Engineer: The target is the sporulation and cell division protein SsgA from Amycolatopsis: MVMTQVRFPCSVWLLGRGTVEGFWEYSTADPWAVTLHLDGQRWIFARELLRAGLAEPAGDGDVQVMPDTGGNPRVLNVLLRSPSGAARLPVARDTVASLLEASYALVPAGCEAAAVDWPAEWARLADTGPAAA

The starting minibinder is: MSKEEIRKIIEKAYKYIEKILERFSPNTKRVLGKRLNEVKTGKFDRRKFIVKFERPEDADDQARVFYVLIYLAELEEELKQ

Predicted complex (target, then binder):
């Protein structure tokens, strides 16, 4: 267990911006979550949401993930909503699938709780952790 | 991990979340506080949990609260087994 994270580079075409470079990240330290780093921002997703969205529309409310039905089969659409508006991130389906495959090889579905280093998490989250002054 | 150890972790996590929620805006505190109460009362559906996007000043803390709420929901489910 030397490697605790994986990263997959990606490029996303955004209207008004052109091609933007980023990467997907999974860490065994946060085994339920996958992060997209894009354009200096981070989006954190439930891993299971992305997995479900590869096959058919998944999610609700503020975050939905779905194949690009009737369009480009190599695209997975991430739909984001907030009180201020909505955005669509067309990402490469194969990259997300590859990231998820690697993540499940590190921490299988249903094994997430066992992968968490609880003492370290509590030290990181609590005021009274080992590094607190 | 024994069930008693899990209960102690859950108790500490609830206290931590209650404390960190005080650092957020009133609206964010109200929204996340509702999710925390759903976990406490067994009404939280982790498949319908809304993913928070990173925002400037609160982004890391909001992400951490999101992770801890998921951890709590998974631990509560494990206690039922």
């Amino acid at each position: 267990m030397v490697m605790t994270q994986v990263r997959f580079p990606c490029s996303v075409w955004l209207l008004g911006r052109g091609t933007v470079e980023g990467f997907w990240e999974y860490s065994t330290a946060d085994p339920w979550a996958v992060t997209l780093h894009l354009d200096g921002q981070r989006w954190i997703f439930a891993r299971e949401l992305l997995r479900a969205g590869l096959a058919e529309p998944a999610g609700d409310g503020d975050v939905q993930v779905m194949p690009d039905t009737g369009g480009n089969p190599r695209v997975l659409n991430v739909l984001l909503r907030s009180p201020s508006g909505a955005a669509r991130l067309p990402v490469a389906r194969d990259t997300v699938a590859s990231l998820l495959e690697a993540s499940y090889a590190l921490v299988p579905a249903g094994c997430e709780a066992a992968a968490v280093d609880w003492p370290a998490e509590w030290a990181r989250l609590a005021d009274t952790g080992p590094a607190a002054a | 991990m024994s069930k008693e150890e899990i209960r102690k972790i859950i108790e500490k996590a609830y206290k931590y979340i209650e404390k960190i929620l005080e650092r957020f805006s009133p609206n964010t505190k109200r929204v996340l506080g509702k999710r925390l109460n759903e976990v406490k009362t067994g009404k939280f559906d982790r498949r319908k949990f809304i993913v928070k996007f990173e925002r400037p000043e609160d982004a890391d803390d909001q992400a951490r609260v999101f992770y801890v709420l998921i951890y709590l929901a998974e631990l509560e489910e494990e206690l039922k087994q």

Analyst: All the structures and binding outcomes discussed here are computed, and none is measured.

Engineer: What does I9L/I50H/E54Q do, across the binder's first helix, its strand and a loop?

Analyst: Predicted binding is essentially unchanged, so the starting design remains the parent sequence. Neither version can be placed reliably on the target, which leaves no contacts to compare.

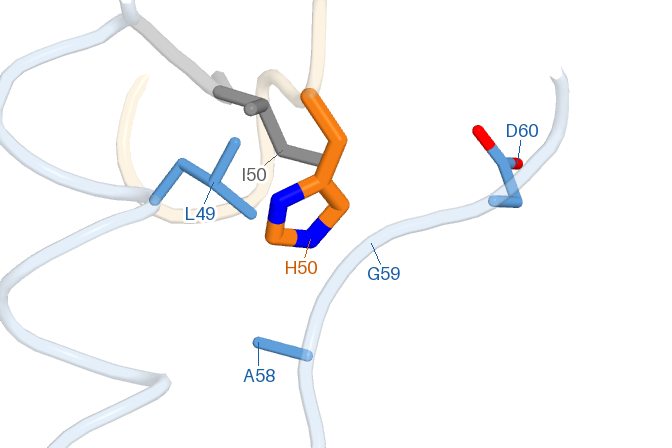
I50H is shown with the old binder laid onto the new pose, the old side chain gray, the new one orange, and target L49, A58, G59 and D60 blue. The close-ups each come from a single predicted structure, whose polar contacts are dashed; a bond that most other predictions lack is treated as absent in the text.

Engineer: How about I20K, in the first helix?

Analyst: Computed binding goes up sharply, and this mutant becomes the parent sequence. The binder now has a credible position on the target, yet its K20 makes no consistent contact there, so direct contacts don't explain the gain. Possibly a charged side chain suits this spot better than a hydrophobic one.

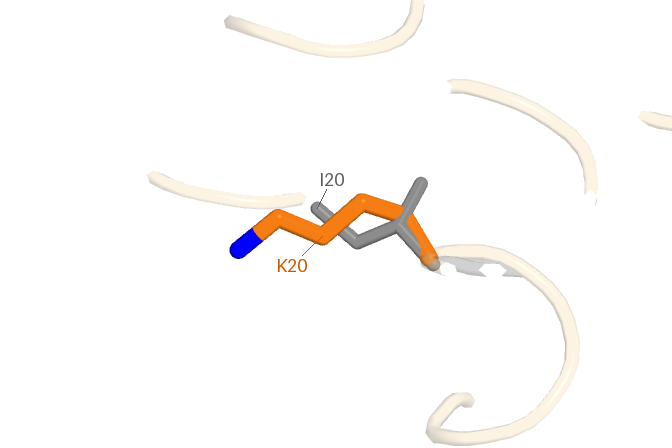
I20K is shown with the old binder laid onto the new pose and no target residue near enough to draw.

Engineer: What happens with I50T/F66Y, in the strand and third helix?

Analyst: The pair is predicted to weaken binding greatly and is dropped. Binder I50 rests against a hydrophobic patch of target W43, F45, L49 and V63. Threonine keeps only F45 and V63, while adding a hydrogen bond to the target's I44 backbone. Binder Y66 retains the phenylalanine's contact with target I44 and adds A33.

The binder also shifts, and its F49 loses its packing against target A33, I44 and F45. Polar hydroxyls may suit this hydrophobic surface poorly, but neither substitution can be blamed separately.

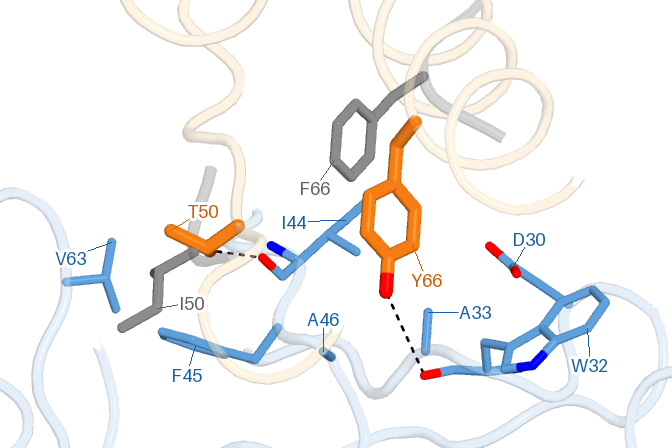
I50T/F66Y is shown with target D30, W32, A33, I44, F45, A46 and V63.

Engineer: And A13V/D60T, in the first and third helices?

Analyst: Predicted binding is severely reduced, so the parent sequence stays. In the parent, binder A13 grazes target L125 and binder D60 forms a salt bridge with target R42. The mutant has no dependable placement at all. Removing the charge, crowding the helix with a branched valine, or both could be responsible.

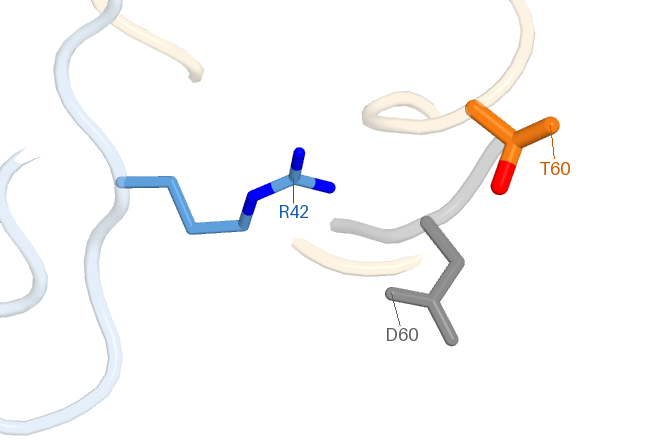
Binder substitution D60T is shown with target R42.

Engineer: What about reversing a loop charge with E54K?

Analyst: That is predicted to be harmful, and it isn't kept. Binder E54 only brushes target G40 and Q41, and lysine still brushes Q41. Such faint contacts don't account for the decline.

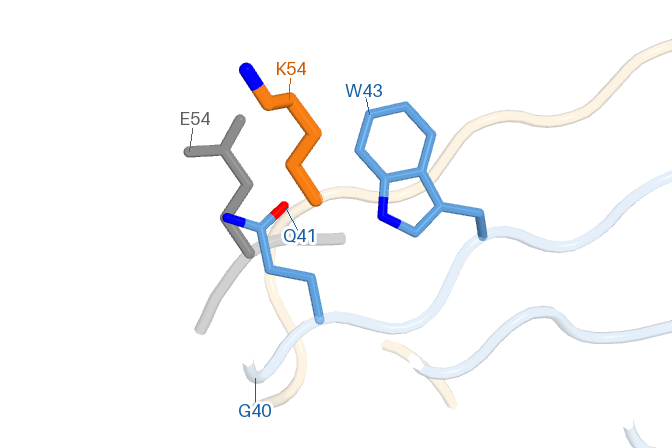
E54K is shown with target G40, Q41 and W43.

Engineer: How does Y67R in the third helix fare?

Analyst: It is predicted to strengthen binding and joins I20K in the parent sequence. The tyrosine lies against target D30 and I44 and hydrogen bonds to T35. Arginine lies against target D30 and W32 and forms salt bridges with D30 and E121, so its long, positive side chain seems well matched to these acidic residues.

The binder shifts too. Its Y16 gains contact with target A126, and its I17 and K20 with target L125, while its F49 loses packing. Those changes may contribute to the result.

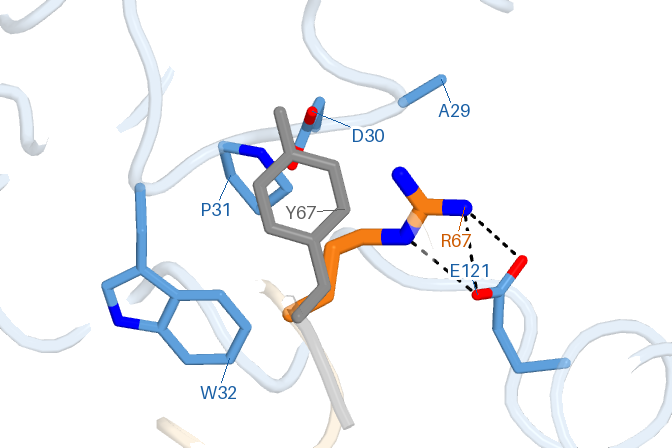
Y67R is shown with the old binder laid onto the new pose, beside target A29, D30, P31, W32 and E121.

Engineer: What does I17L do in the first helix?

Analyst: Computed binding stays about level, and the parent sequence keeps isoleucine. Both side chains sit against target L125, which seems to accept either hydrophobic shape. Elsewhere, binder E74 comes close to the similarly charged target E112.

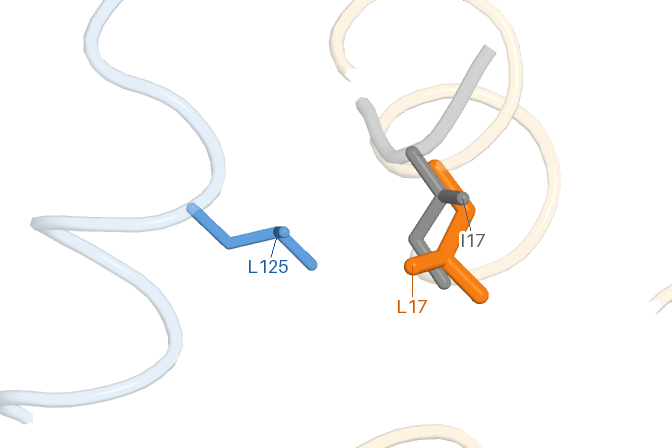
I17L is shown with target L125.

Engineer: And Y71S, in the third helix?

Analyst: Computed binding goes down steeply, so tyrosine stays. Binder Y71 nestles among target W32, A113, W118 and W122, whereas serine hardly reaches W118, E121 and L125. The binder moves, and despite some new contacts, its A13 loses target W122 and its Y16 loses target L125 and A126. The likely cause is that a small polar group cannot replace an aromatic ring among these tryptophans.

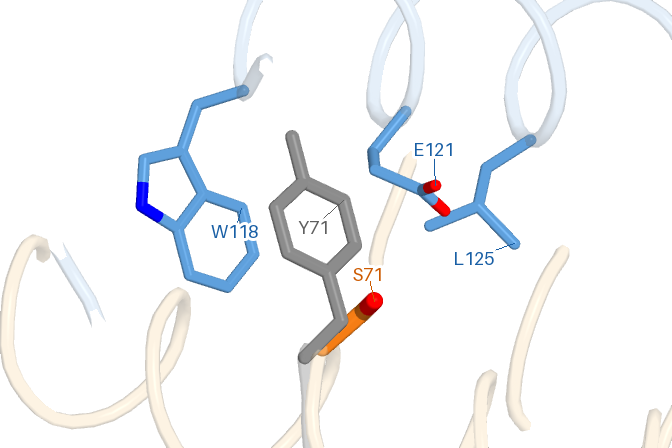
Y71S is shown with the old binder laid onto the new pose, beside target W118, E121 and L125.

Engineer: What comes of R23K/I70P, in the first and third helices?

Analyst: This mutant is predicted to be very harmful and is set aside. Binder R23 hydrogen bonds to the backbone of target T128, while lysine finds no lasting partner. Proline at 70 still meets target W32, as isoleucine does, but the first helix loses contacts with target L125 and A126. Proline lacks the backbone hydrogen a helix needs and may distort it, though that cannot be separated from the loss of arginine.

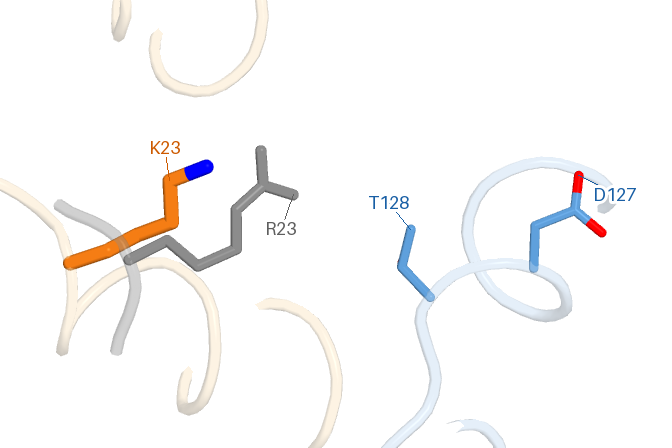
R23K is shown with target D127 and T128.

Engineer: How about R46H, in the loop before the strand?

Analyst: It is predicted to be harmless, with no gain to carry forward. Arginine leans on target E48, while histidine only skims target W32, A46 and E48. This suggests that the arginine's contact contributes little.

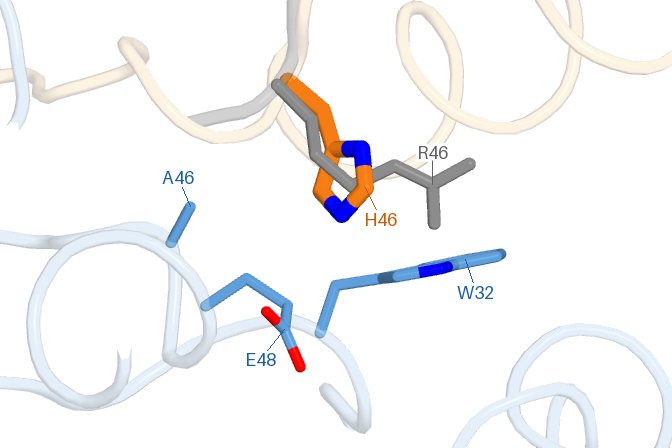
Binder substitution R46H is shown with target W32, A46 and E48.

Engineer: What does I50Y/I70S do, in the strand and third helix?

Analyst: Predicted binding is greatly improved, and both substitutions enter the parent sequence. Binder Y50 keeps the isoleucine's contacts with target W43, F45 and V63 and extends to D62 and L80. Binder S70 still touches target W32.

Binder K34 also gains a salt bridge with target D62, and binder R47 meets target A52, although binder A13 loses target W122. The ring's wider coverage is a plausible contributor, but neither substitution is tested alone.

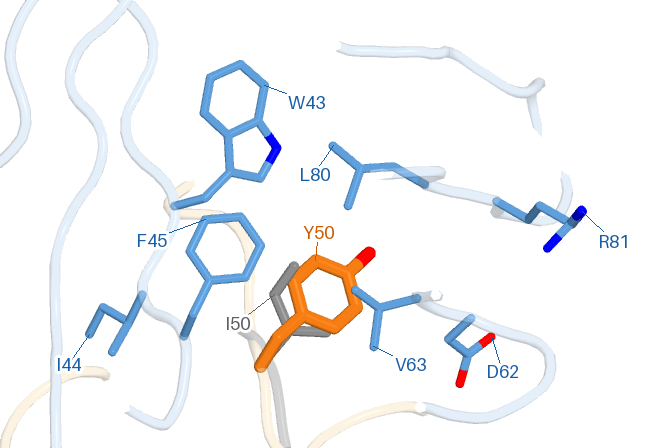
I50Y is shown with target W43, I44, F45, D62, V63, L80 and R81.

Engineer: And R30H, in the second helix?

Analyst: That substitution is predicted to weaken binding, so arginine remains. Binder R30 forms a salt bridge with target D62 and rests on target P83. Histidine holds neither contact, probably because it is shorter and mostly uncharged.

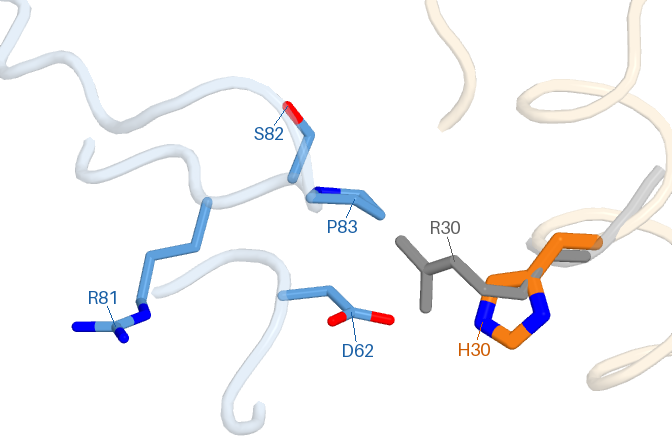
R30H is shown with target D62, R81, S82 and P83.

Engineer: What about Y50A/F53V/S70I, spanning the strand, the following loop and the third helix?

Analyst: Computed binding goes up, making this the parent sequence. Alanine at 50 keeps only target F45 and V63. Valine at 53 preserves the phenylalanine's backbone hydrogen bond with target R42 and its packing against R42 and I44. The restored isoleucine at 70 meets target W32, as serine does.

Binder N27 gains target P83, while binder K34 loses its bridge to target D62 and binder R46 loses target W32. These contacts don't readily explain the improvement, and no one substitution can take credit. Still, a large ring at 50 is evidently not required in this combination.

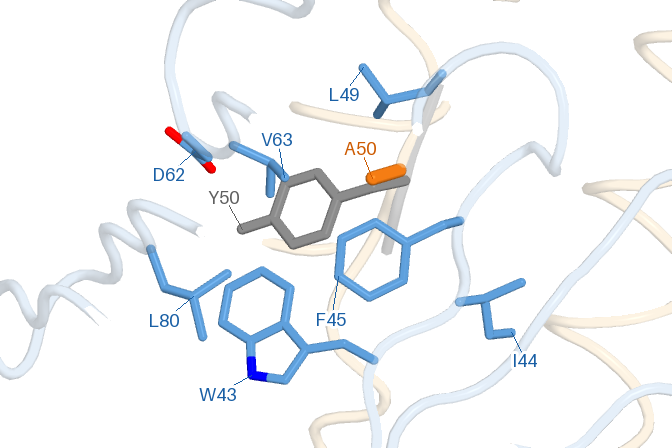
Y50A is shown with target W43, I44, F45, L49, D62, V63 and L80.

Engineer: How does V51I in the strand compare?

Analyst: Predicted binding is about the same, and valine is retained. Either residue lies against target I44 and pairs with it through a backbone hydrogen bond, which an extra side-chain carbon would not be expected to improve.

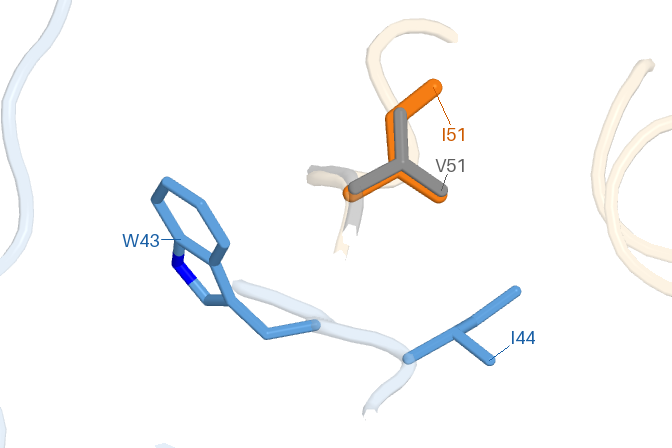
V51I is shown with target W43 and I44.

Engineer: What happens with Y16E, in the first helix?

Analyst: The substitution is predicted to be neutral, so the parent sequence stands. Glutamate touches target L125 and A126 just as tyrosine does, and binder K52 gains hydrogen bonds to target S82 and S84. An aromatic ring appears dispensable at 16.

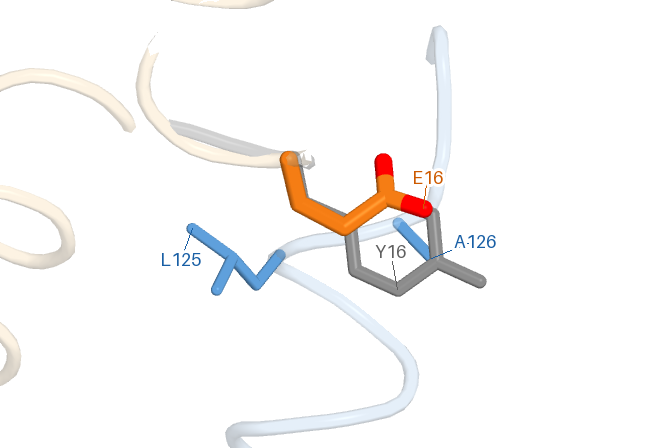
Y16E is shown with target L125 and A126.

Engineer: And N27Y, in the second helix?

Analyst: Computed binding hardly moves, and asparagine stays. Both residues rest against target P83, so the larger ring finds no additional partner. Elsewhere, binder K52 and E74 gain contacts with target S84 and W32 respectively, while binder K48 loses target D60.

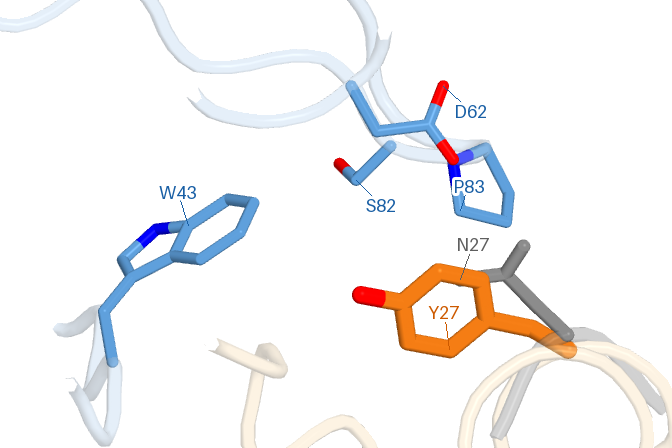
N27Y is shown with target W43, D62, S82 and P83.

Engineer: What does R64N/R67Q do in the third helix?

Analyst: Predicted binding is effectively unchanged, and the pair isn't adopted. Binder R64 forms a salt bridge with target E121 but sits near the positive target R124. Asparagine instead hydrogen bonds to target E121 and the L125 backbone. At binder 67, glutamine replaces the salt bridges to target D30 and E121 with hydrogen bonds and adds one to the A29 backbone. The new hydrogen bonds and reduced repulsion may offset the lost salt bridges.

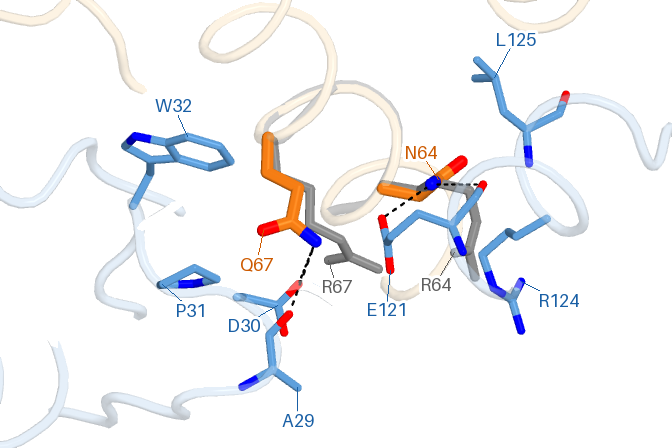
R64N/R67Q is shown with target A29, D30, P31, W32, E121, R124 and L125.

Engineer: Which design is best overall?

Analyst: It carries I20K/I50A/F53V/Y67R relative to the start, with position 70 back at isoleucine. Its predicted binding is greatly improved, and its interface is modelled with confidence. The sequence is: MSKEEIRKIIEKAYKYIEKKLERFSPNTKRVLGKRLNEVKTGKFDRRKFAVKVERPEDADDQARVFRVLIYLAELEEELKQ

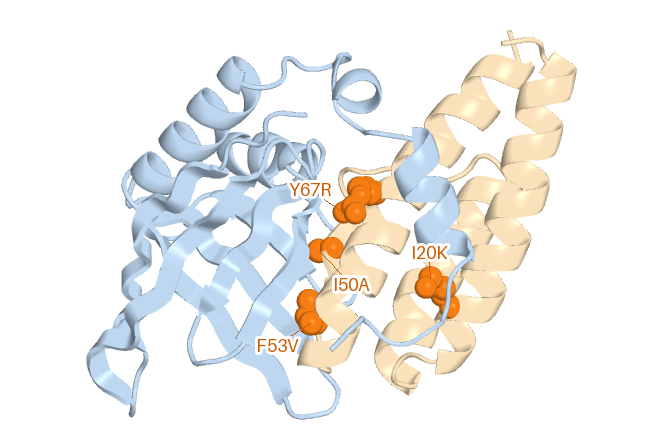
The whole final complex is shown with the target pale blue, the binder pale orange and the side chains of I20K/I50A/F53V/Y67R as orange spheres.

Engineer: What does this target want from a binder?

Analyst: The predictions favor backbone pairing from binder F49, V51 and V53 to target A46, I44 and R42, alongside a large aromatic at binder 71 among target W32, W118 and W122. Hydrophobic binder residues at 9, 13, 17 and 68 cover target W122 and L125. Binder 50 faces target F45 and V63, and both alanine and tyrosine appear there in favored combinations, so no simple size rule emerges.

They also favor arginine at binder 30 to reach target D62, and a long polar side chain at binder 67 for target D30 and E121. Arginine serves at 67, as does glutamine when paired with N64. Lysine is strongly preferred to isoleucine at binder 20, and in the final model it touches target L125 and hydrogen bonds to the D127 backbone.

The single substitutions to avoid, according to the predictions, are Y71S, R30H and E54K. The pairs I50T/F66Y, A13V/D60T and R23K/I70P are also strongly disfavored. They suggest caution about adding hydroxyls against the hydrophobic patch, removing salt bridges or putting proline in a helix, though each effect is seen only alongside another substitution.